# Replacements in a nanobody against a thiolation domain protein

Our target is an amino acid thiolation domain containing protein from Pseudonocardiaceae.

Target sequence: MDSALADLGREYEVVVGRPLDRPHLDIFDLGLDSMAVLALIGRLRDLGYPVRMDDFVNAESLHEVARAMAGTRA

Starting nanobody, with each chain numbered sequentially as shown: QVQLVESGGGLVQAGGSLRLSCAASGSISKILRMGWYRQAPGKERELVAAIHANGSTKYADSVKGRFTISRDNAKNTVYLQMNSLKPEDTAVYYCNFHILQLEGGIDEFASYWGKGTPVTVSS

Structure prediction before any mutation:
């Protein structure tokens, strides 16, 4: 969880240009557009996380995305 | 080109119940999330409940166990069942849909809001 959340936060900041300081929000409340989410997916996949668009669209929060990432990294 | 119409608000005694409905009409490709927000006088708008395309739900802590979000996908409609109402629940309630829309040949997120339905809970 903690390293997955740290990785998500780092890659989020690169893509969005602002820190992920409200990981309890979902992508819609964080104001992410579809291009930003696609970029984030690509970066997280490069780190070995097999995330997809559905993981982001359906998550209650980015904290839940990070929780799922922690369970799936090879 | 999407219009949202809320209904079901009104005046109710503390301890009572209301059921809000919000129906979307217009050109709808794919609904990604449906939700309810509220805004009391002098306060910022806050999320009350949301339901995502896969059916997963979330609730504000202040309403957990009392409010239930549900939907009818065939009617593009979201509901909020509000039980055990308190004076603190008094607010204007807004529905909000996030939809995947085709914009200039590219799928894009779009957000739509209803006009709001007032709810007053008397002590």
């Amino acid at each position: 969880m903690d390293s997955a959340l740290a990785d998500l936060g780092r890659e989020y900041e690169v893509v969005v240009g602002r820190p992920l300081d409200r990981p309890h929000l979902d992508i819609f409340d964080l104001g992410l557009d579809s291009m930003a989410v696609l970029a984030l997916i690509g970066r997280l996949r490069d780190l070995g996380y097999p995330v997809r668009m559905d993981d982001f669209v359906n998550a209650e929060s980015l904290h839940e995305v990070a929780r799922a990432m922690a369970g799936t990294r090879a | 080109q999407v219009q949202l119409v809320e209904s079901g608000g009104g005046l109710v005694q503390a301890g009572g119940s209301l059921r809000l409905s919000c129906a979307a009409s217009g050109s709808i490709s794919k609904i990604l999330r449906m939700g309810w927000y509220r805004q009391a006088p002098g306060k910022e708008r806050e999320l009350v409940a949301a339901i995502h395309a896969n059916g997963s739900t979330k609730y504000a802590d202040s309403v957990k166990g009392r409010f239930t979000i549900s939907r009818d996908n065939a009617k593009n409609t979201v509901y909020l069942q509000m039980n055990s109402l308190k004076p603190e629940d008094t607010a204007v309630y807004y529905c909000n849909f996030h939809i995947l829309q085709l914009e200039g040949g590219i799928d894009e997120f779009a957000s739509y809001w209803g006009k709001g339905t007032p709810v007053t809970v008397s002590s």

However plausible they sound, the structures and binding effects that follow are all computed, and none is measured.

1. We begin with H98Q, in the binder's CDR3, where His98 rests against the target's Phe28. Here is the call: predicted binding is up, and this mutant becomes the incumbent, the best design so far and the one we build on. Gln98 still lies against Phe28, while binder His52 loses its contact with that ring and its hydrogen bond to the backbone of target Val57. These contacts do not explain the gain.

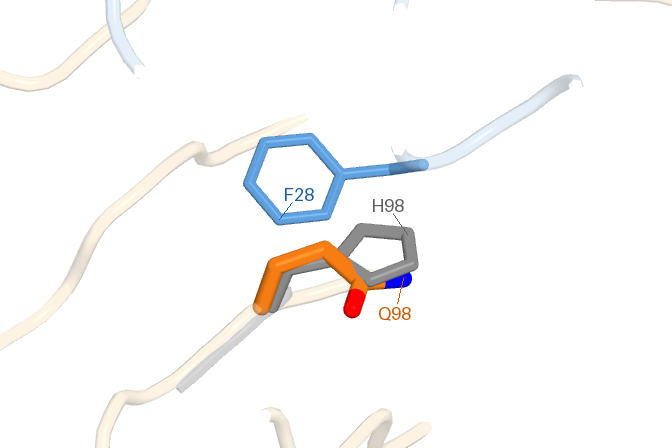
H98Q beside target Phe28, with the old side chain in gray, the new one in orange and target residues in blue. Dashes in these pictures mark polar contacts in a single prediction; a bond that most other predictions lack is treated as absent in the text.

2. Next is A53G in CDR2, where Ala53 only grazes the target's Asn58. With this replacement, the binder is expected to hold the target more strongly, so Gly53 joins Gln98 in the incumbent. Glycine has just as little contact with Asn58. Because it allows backbone angles that alanine disfavors, it may help the loop settle against the target.

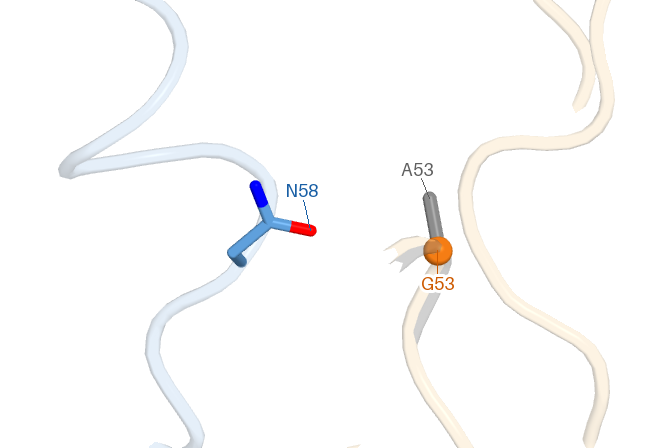
A53G beside target Asn58.

3. Now take H52K, one position back in CDR2. His52 hydrogen-bonds to the target's Asp26 and the backbone of its Ala59, and leans on its Asn58. On a quick pass, the prediction is that binding suffers badly, and the incumbent stays. Lys52 does form a salt bridge with target Asp26, touch Phe28 and bond to the backbones of Val57 and Ala59. But binder Tyr37 and Asn54 lose their hydrogen bonds to target Asp29 and Asn58, respectively. The long, charged chain may unsettle its neighbors at a cost that its salt bridge cannot repay.

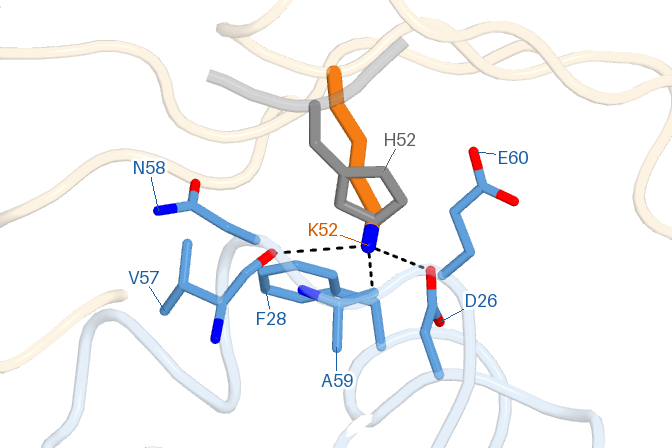
H52K among target Asp26, Phe28 and Val57 through Glu60.

4. We move to CDR1 for R33Y. Arg33 lies against the target's Asp26 and Phe28 and forms salt bridges with Asp26 and Asp29. If this replacement were made, binding is predicted to be severely compromised, so we keep arginine. The mutant cannot be placed reliably on the target, leaving no new contacts to read. The likely problem is that a neutral ring cannot balance two neighboring acids.

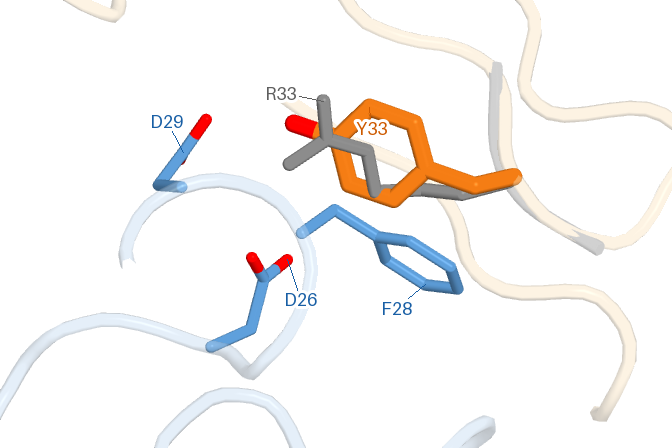
R33Y laid onto the earlier design's pose, with target Asp26, Phe28 and Asp29.

5. Back in CDR3, Q98Y replaces the glutamine that touches the target's Phe28. In this mutant, modelled recognition of the target is poorer than in the incumbent, and Gln98 stays. Tyr98 also touches Phe28, and no other contact changes, so the cause is unclear. Setting one aromatic ring beside another evidently brings no automatic benefit.

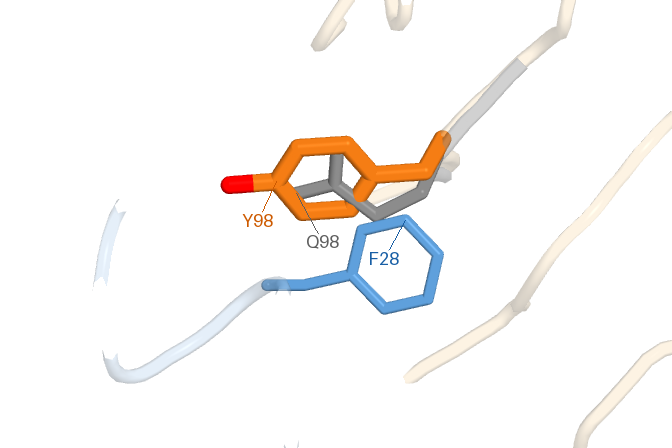
Q98Y beside target Phe28.

6. R33N puts a short amide in place of the arginine that pairs with the target's Asp26 and Asp29 and rests on its Phe28. As a result, a great deal of predicted affinity is lost, and the incumbent stands. No trustworthy bound structure emerges. Asparagine can make hydrogen bonds, but it presumably lacks the reach and positive charge that suit these aspartates.

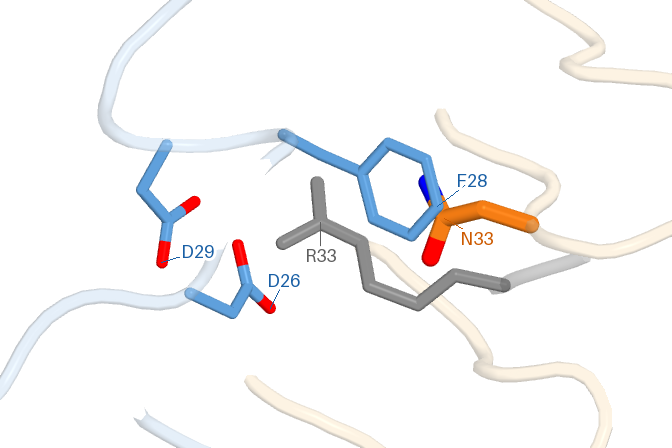
R33N with target Asp26, Phe28 and Asp29.

7. Consider S56Y in CDR2, where Ser56 hydrogen-bonds to the backbone of the target's Asn58. The call here is that computed binding is sharply down, so serine remains. Tyr56 lies against target Glu60 and hydrogen-bonds to it instead. Binder His52 gives up its bonds to target Asp26 and Ala59 for one to the Val57 backbone, and binder Lys58 gains a salt bridge with Asp26. Tyrosine probably holds its hydroxyl too far out to do serine's job, and its bulk may shift the loop.

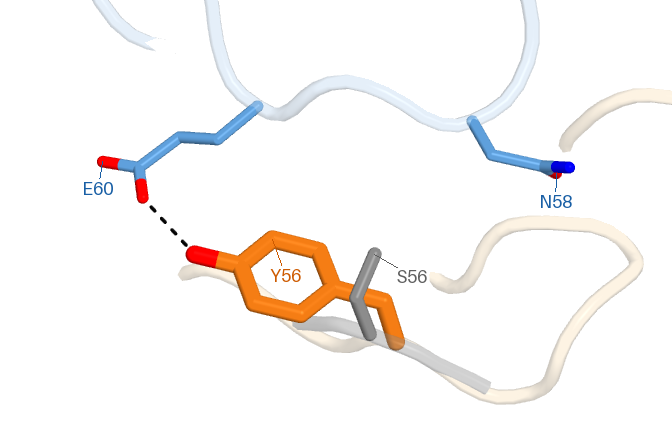
S56Y with target Asn58 and Glu60.

8. Q98H swaps the glutamine on the target's Phe28 for the original histidine, this time with binder Gly53 present. Edited this way, the binder is expected to bind less strongly, and we keep Gln98. His98 touches Phe28, and binder His52 recovers its earlier contacts with target Asp26, Phe28 and Val57, while binder Lys58 loses a hydrogen bond to the backbone of target His24. Glutamine is thus preferred with either alanine or glycine at binder position 53, though the contacts offer no clear reason.

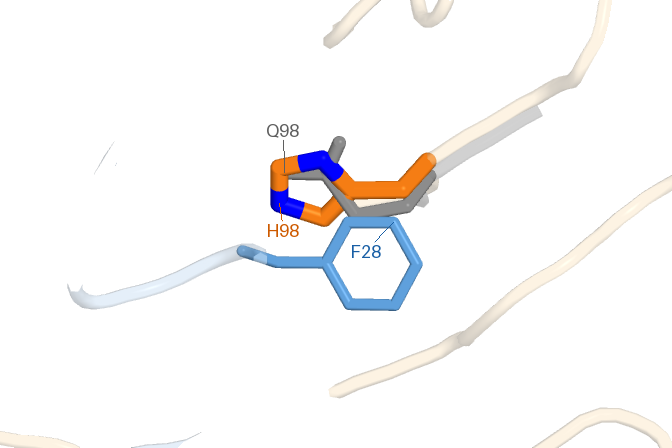
Q98H beside target Phe28.

9. L32Y changes the binder's Leu32, a CDR1 residue that sits against the target's Phe28. At a glance, the modelled replacement seems to hurt binding a great deal, and it is dropped. Tyr32 touches target Val57 in place of Phe28. Binder Phe109 also changes partners, gaining target Met53 and losing the target's own Leu32. We can infer that the larger, more polar side chain disturbs the fit of this hydrophobic cluster.

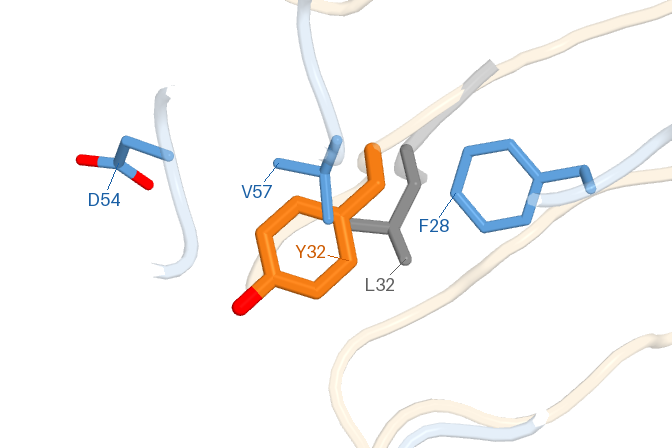
L32Y with target Phe28, Asp54 and Val57.

10. F109G removes a side chain from CDR3. Phe109 nestles among the target's Ile27, Phe28, Leu32, Asp33, Ser34, Val37 and Val57. Were this replacement made, we would expect binding to be badly compromised, so Phe109 stays. The prediction yields no dependable placement for the mutant. Glycine most likely leaves this largely hydrophobic pocket empty, and it may loosen the loop as well.

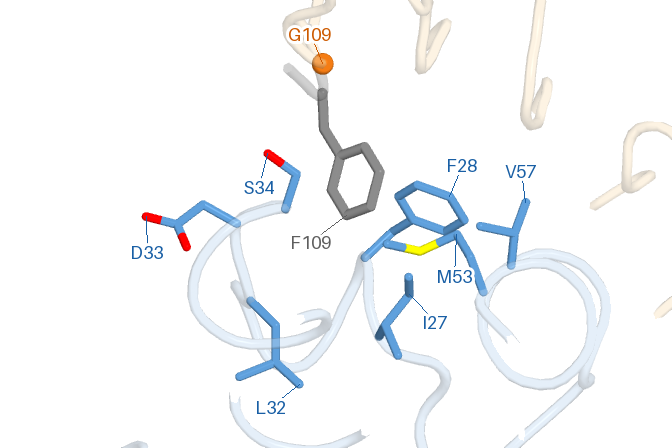
F109G among target Ile27, Phe28, Leu32, Asp33, Ser34, Met53 and Val57.

11. With N54D we return to CDR2, where Asn54 touches the target's Asn58 and hydrogen-bonds to it through the binder backbone. In this mutant, predicted recognition is far poorer than in the incumbent, which is retained. Asp54 keeps both interactions, although binder His52 loses its bond to target Ala59 and presses against target Asp26 in place of binder Arg33. Since the shape hardly changes, charge is the likely cause: the target already presents Asp26, Asp29 and Glu60 on this face.

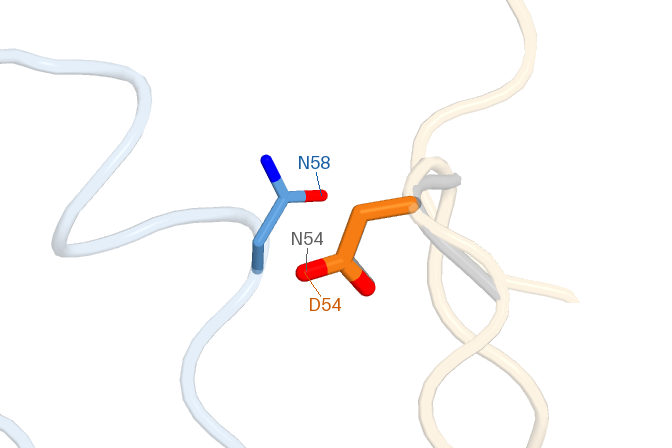
N54D beside target Asn58.

12. H52I puts a branched hydrocarbon where histidine bonds to the target's Asp26 and Ala59 and touches its Asn58. As a result, computed affinity is lost, and the incumbent is unchanged. Ile52 touches target Asn58 and Glu60, and binder Lys58 gains a salt bridge with Asp26, but binder Asn54 and Ser56 both lose their hydrogen bonds to Asn58. A branched side chain may fit this space less well than histidine does.

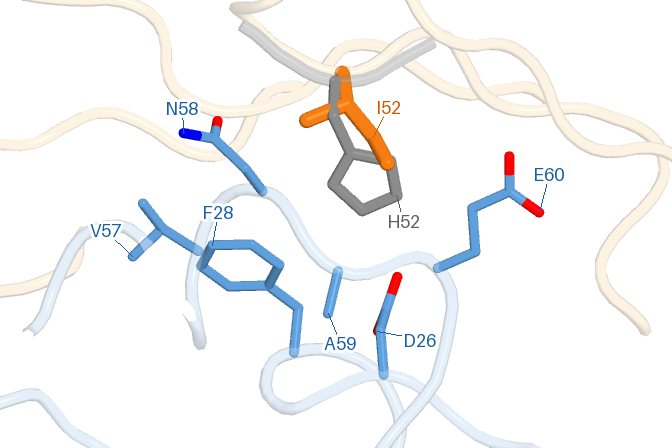
H52I among target Asp26, Phe28 and Val57 through Glu60.

13. Further along CDR2 comes K58Y. The binder's Lys58 hydrogen-bonds to the backbones of target His24 and Glu60 and lies along Glu60. The call is that predicted binding is down, so lysine stays. Tyr58 finds no lasting contact with the target, and binder Arg33 sits less closely against target Asp26. A flexible chain with a positive tip seems better suited to backbone carbonyls in acidic surroundings.

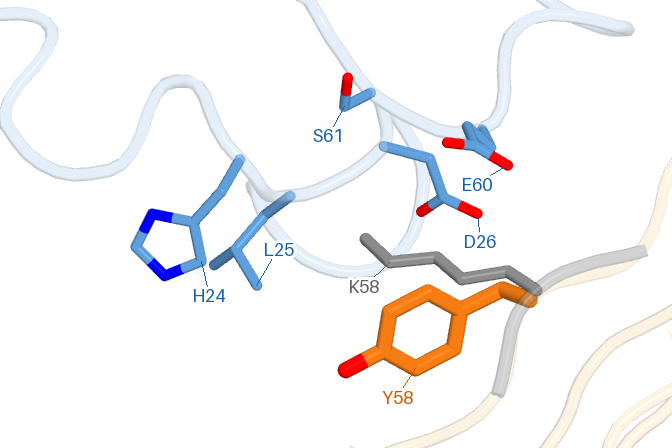
K58Y with target His24, Leu25, Asp26, Glu60 and Ser61.

14. H52S offers a small hydroxyl in place of the histidine that contacts the target's Asp26, Asn58 and Ala59. With this replacement, the binder is predicted to bind less strongly, and we set it aside. Ser52 keeps only the contact with Asn58. Binder Ser56 loses its bond to that residue, and binder Lys58 trades its bond to target His24 for a salt bridge with Asp26. Serine is probably too small to fill the site.

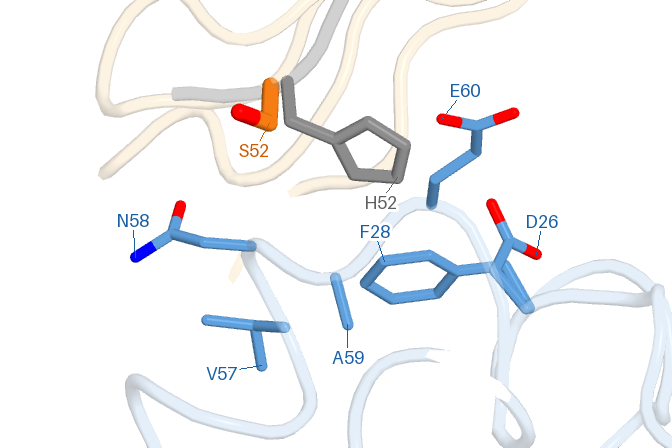
H52S among target Asp26, Phe28 and Val57 through Glu60.

15. H52F exchanges the same histidine, bonded to the target's Asp26 and Ala59 and resting on its Asn58, for a nonpolar ring. A quick look at the prediction says this helps binding, and Phe52 enters the incumbent alongside Gly53 and Gln98. It makes no hydrogen bonds but lies against target Asp26, Asn58, Ala59 and Glu60. Binder Lys58 again trades target His24 for a salt bridge with Asp26, but it did so with isoleucine and serine too, so that alone cannot explain the gain. A flat ring that fills the space appears to matter more here than hydrogen bonding.

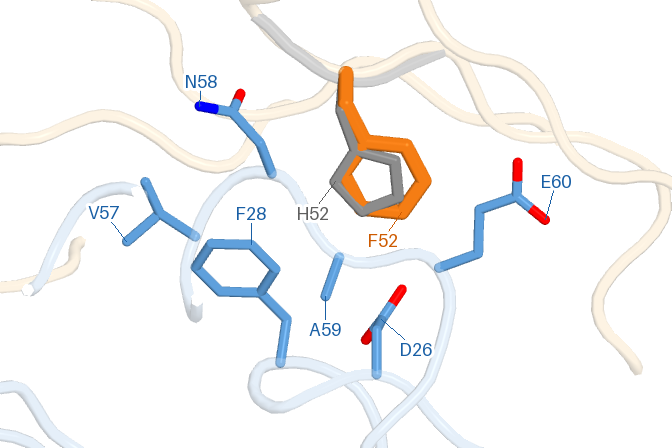
H52F among target Asp26, Phe28 and Val57 through Glu60.

16. On this incumbent we try R33S, where Arg33 still bridges the target's Asp26 and Asp29 and touches its Phe28. If the replacement were made, modelled binding would be gravely weakened, so arginine is kept. The mutant's position on the target is too uncertain to interpret. Like asparagine, serine is short and neutral, which probably leaves both acids without this partner.

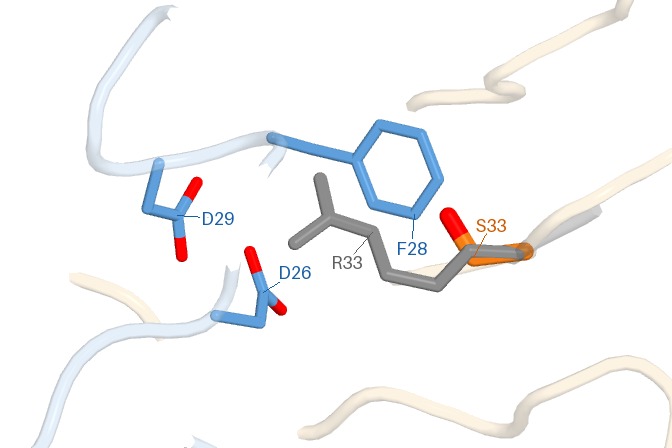
R33S laid onto the earlier design's pose, with target Asp26, Phe28 and Asp29.

17. R33Y comes up again, now with binder Phe52 present, replacing the arginine that engages the target's Asp26, Phe28 and Asp29. In this mutant, computed recognition is far poorer than in the incumbent, which holds. Tyr33 keeps a contact with Phe28 but neither salt bridge. Binder Leu32 leaves Phe28, and binder Tyr37 and Asp107 lose their hydrogen bonds to target Asp29 and Ser34. New contacts from binder Leu47 to target Asp29 and binder Phe109 to target Met53 do not compensate. Covering Phe28 is apparently not enough without arginine's charge.

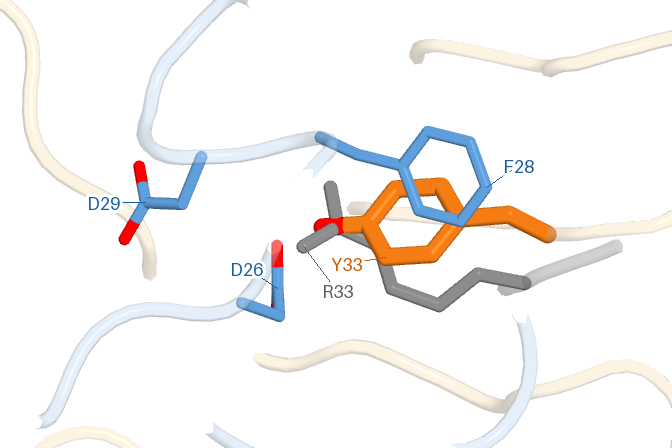
R33Y with target Asp26, Phe28 and Asp29.

The best design overall is mutant 15, carrying H52F, A53G and H98Q. It is predicted to bind far better than the starting nanobody, and its interface is modelled with confidence.

Final sequence: QVQLVESGGGLVQAGGSLRLSCAASGSISKILRMGWYRQAPGKERELVAAIFGNGSTKYADSVKGRFTISRDNAKNTVYLQMNSLKPEDTAVYYCNFQILQLEGGIDEFASYWGKGTPVTVSS

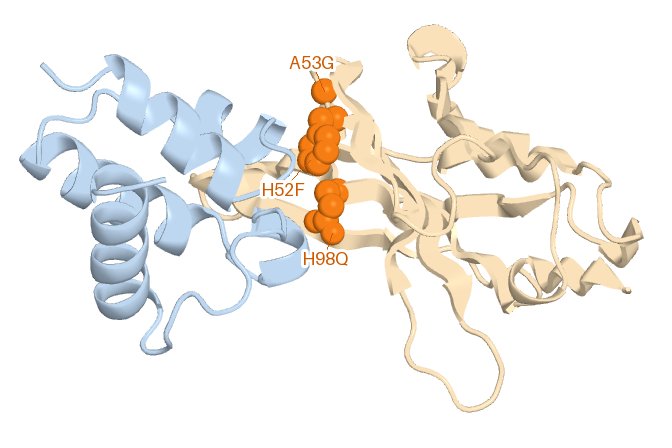
The whole final complex, with the target in pale blue, the binder in pale orange and the side chains that differ from the start as orange spheres.

So what does this target want from a binder? The predictions favor two anchors: Arg33, long and positive, against the target's Asp26 and Asp29, and Phe109, a hydrophobic ring, in the pocket around the target's Ile27, Leu32 and Val37. Around target Phe28, they prefer leucine to tyrosine at binder position 32, and glutamine to histidine or tyrosine at 98.

Facing the target's Asp26 and its stretch from Asn58 to Glu60, they favor a CDR2 with a flat ring at 52, phenylalanine being the best tried, along with glycine at 53, neutral asparagine at 54, small serine at 56 and positive lysine at 58.

They argue against stripping either anchor, adding negative charge at binder position 54, or putting tyrosine at 32, 33, 56, 58 or 98. They also caution against judging a replacement by one new salt bridge or hydrogen bond, because predicted binding can fall as the contacts around it give way.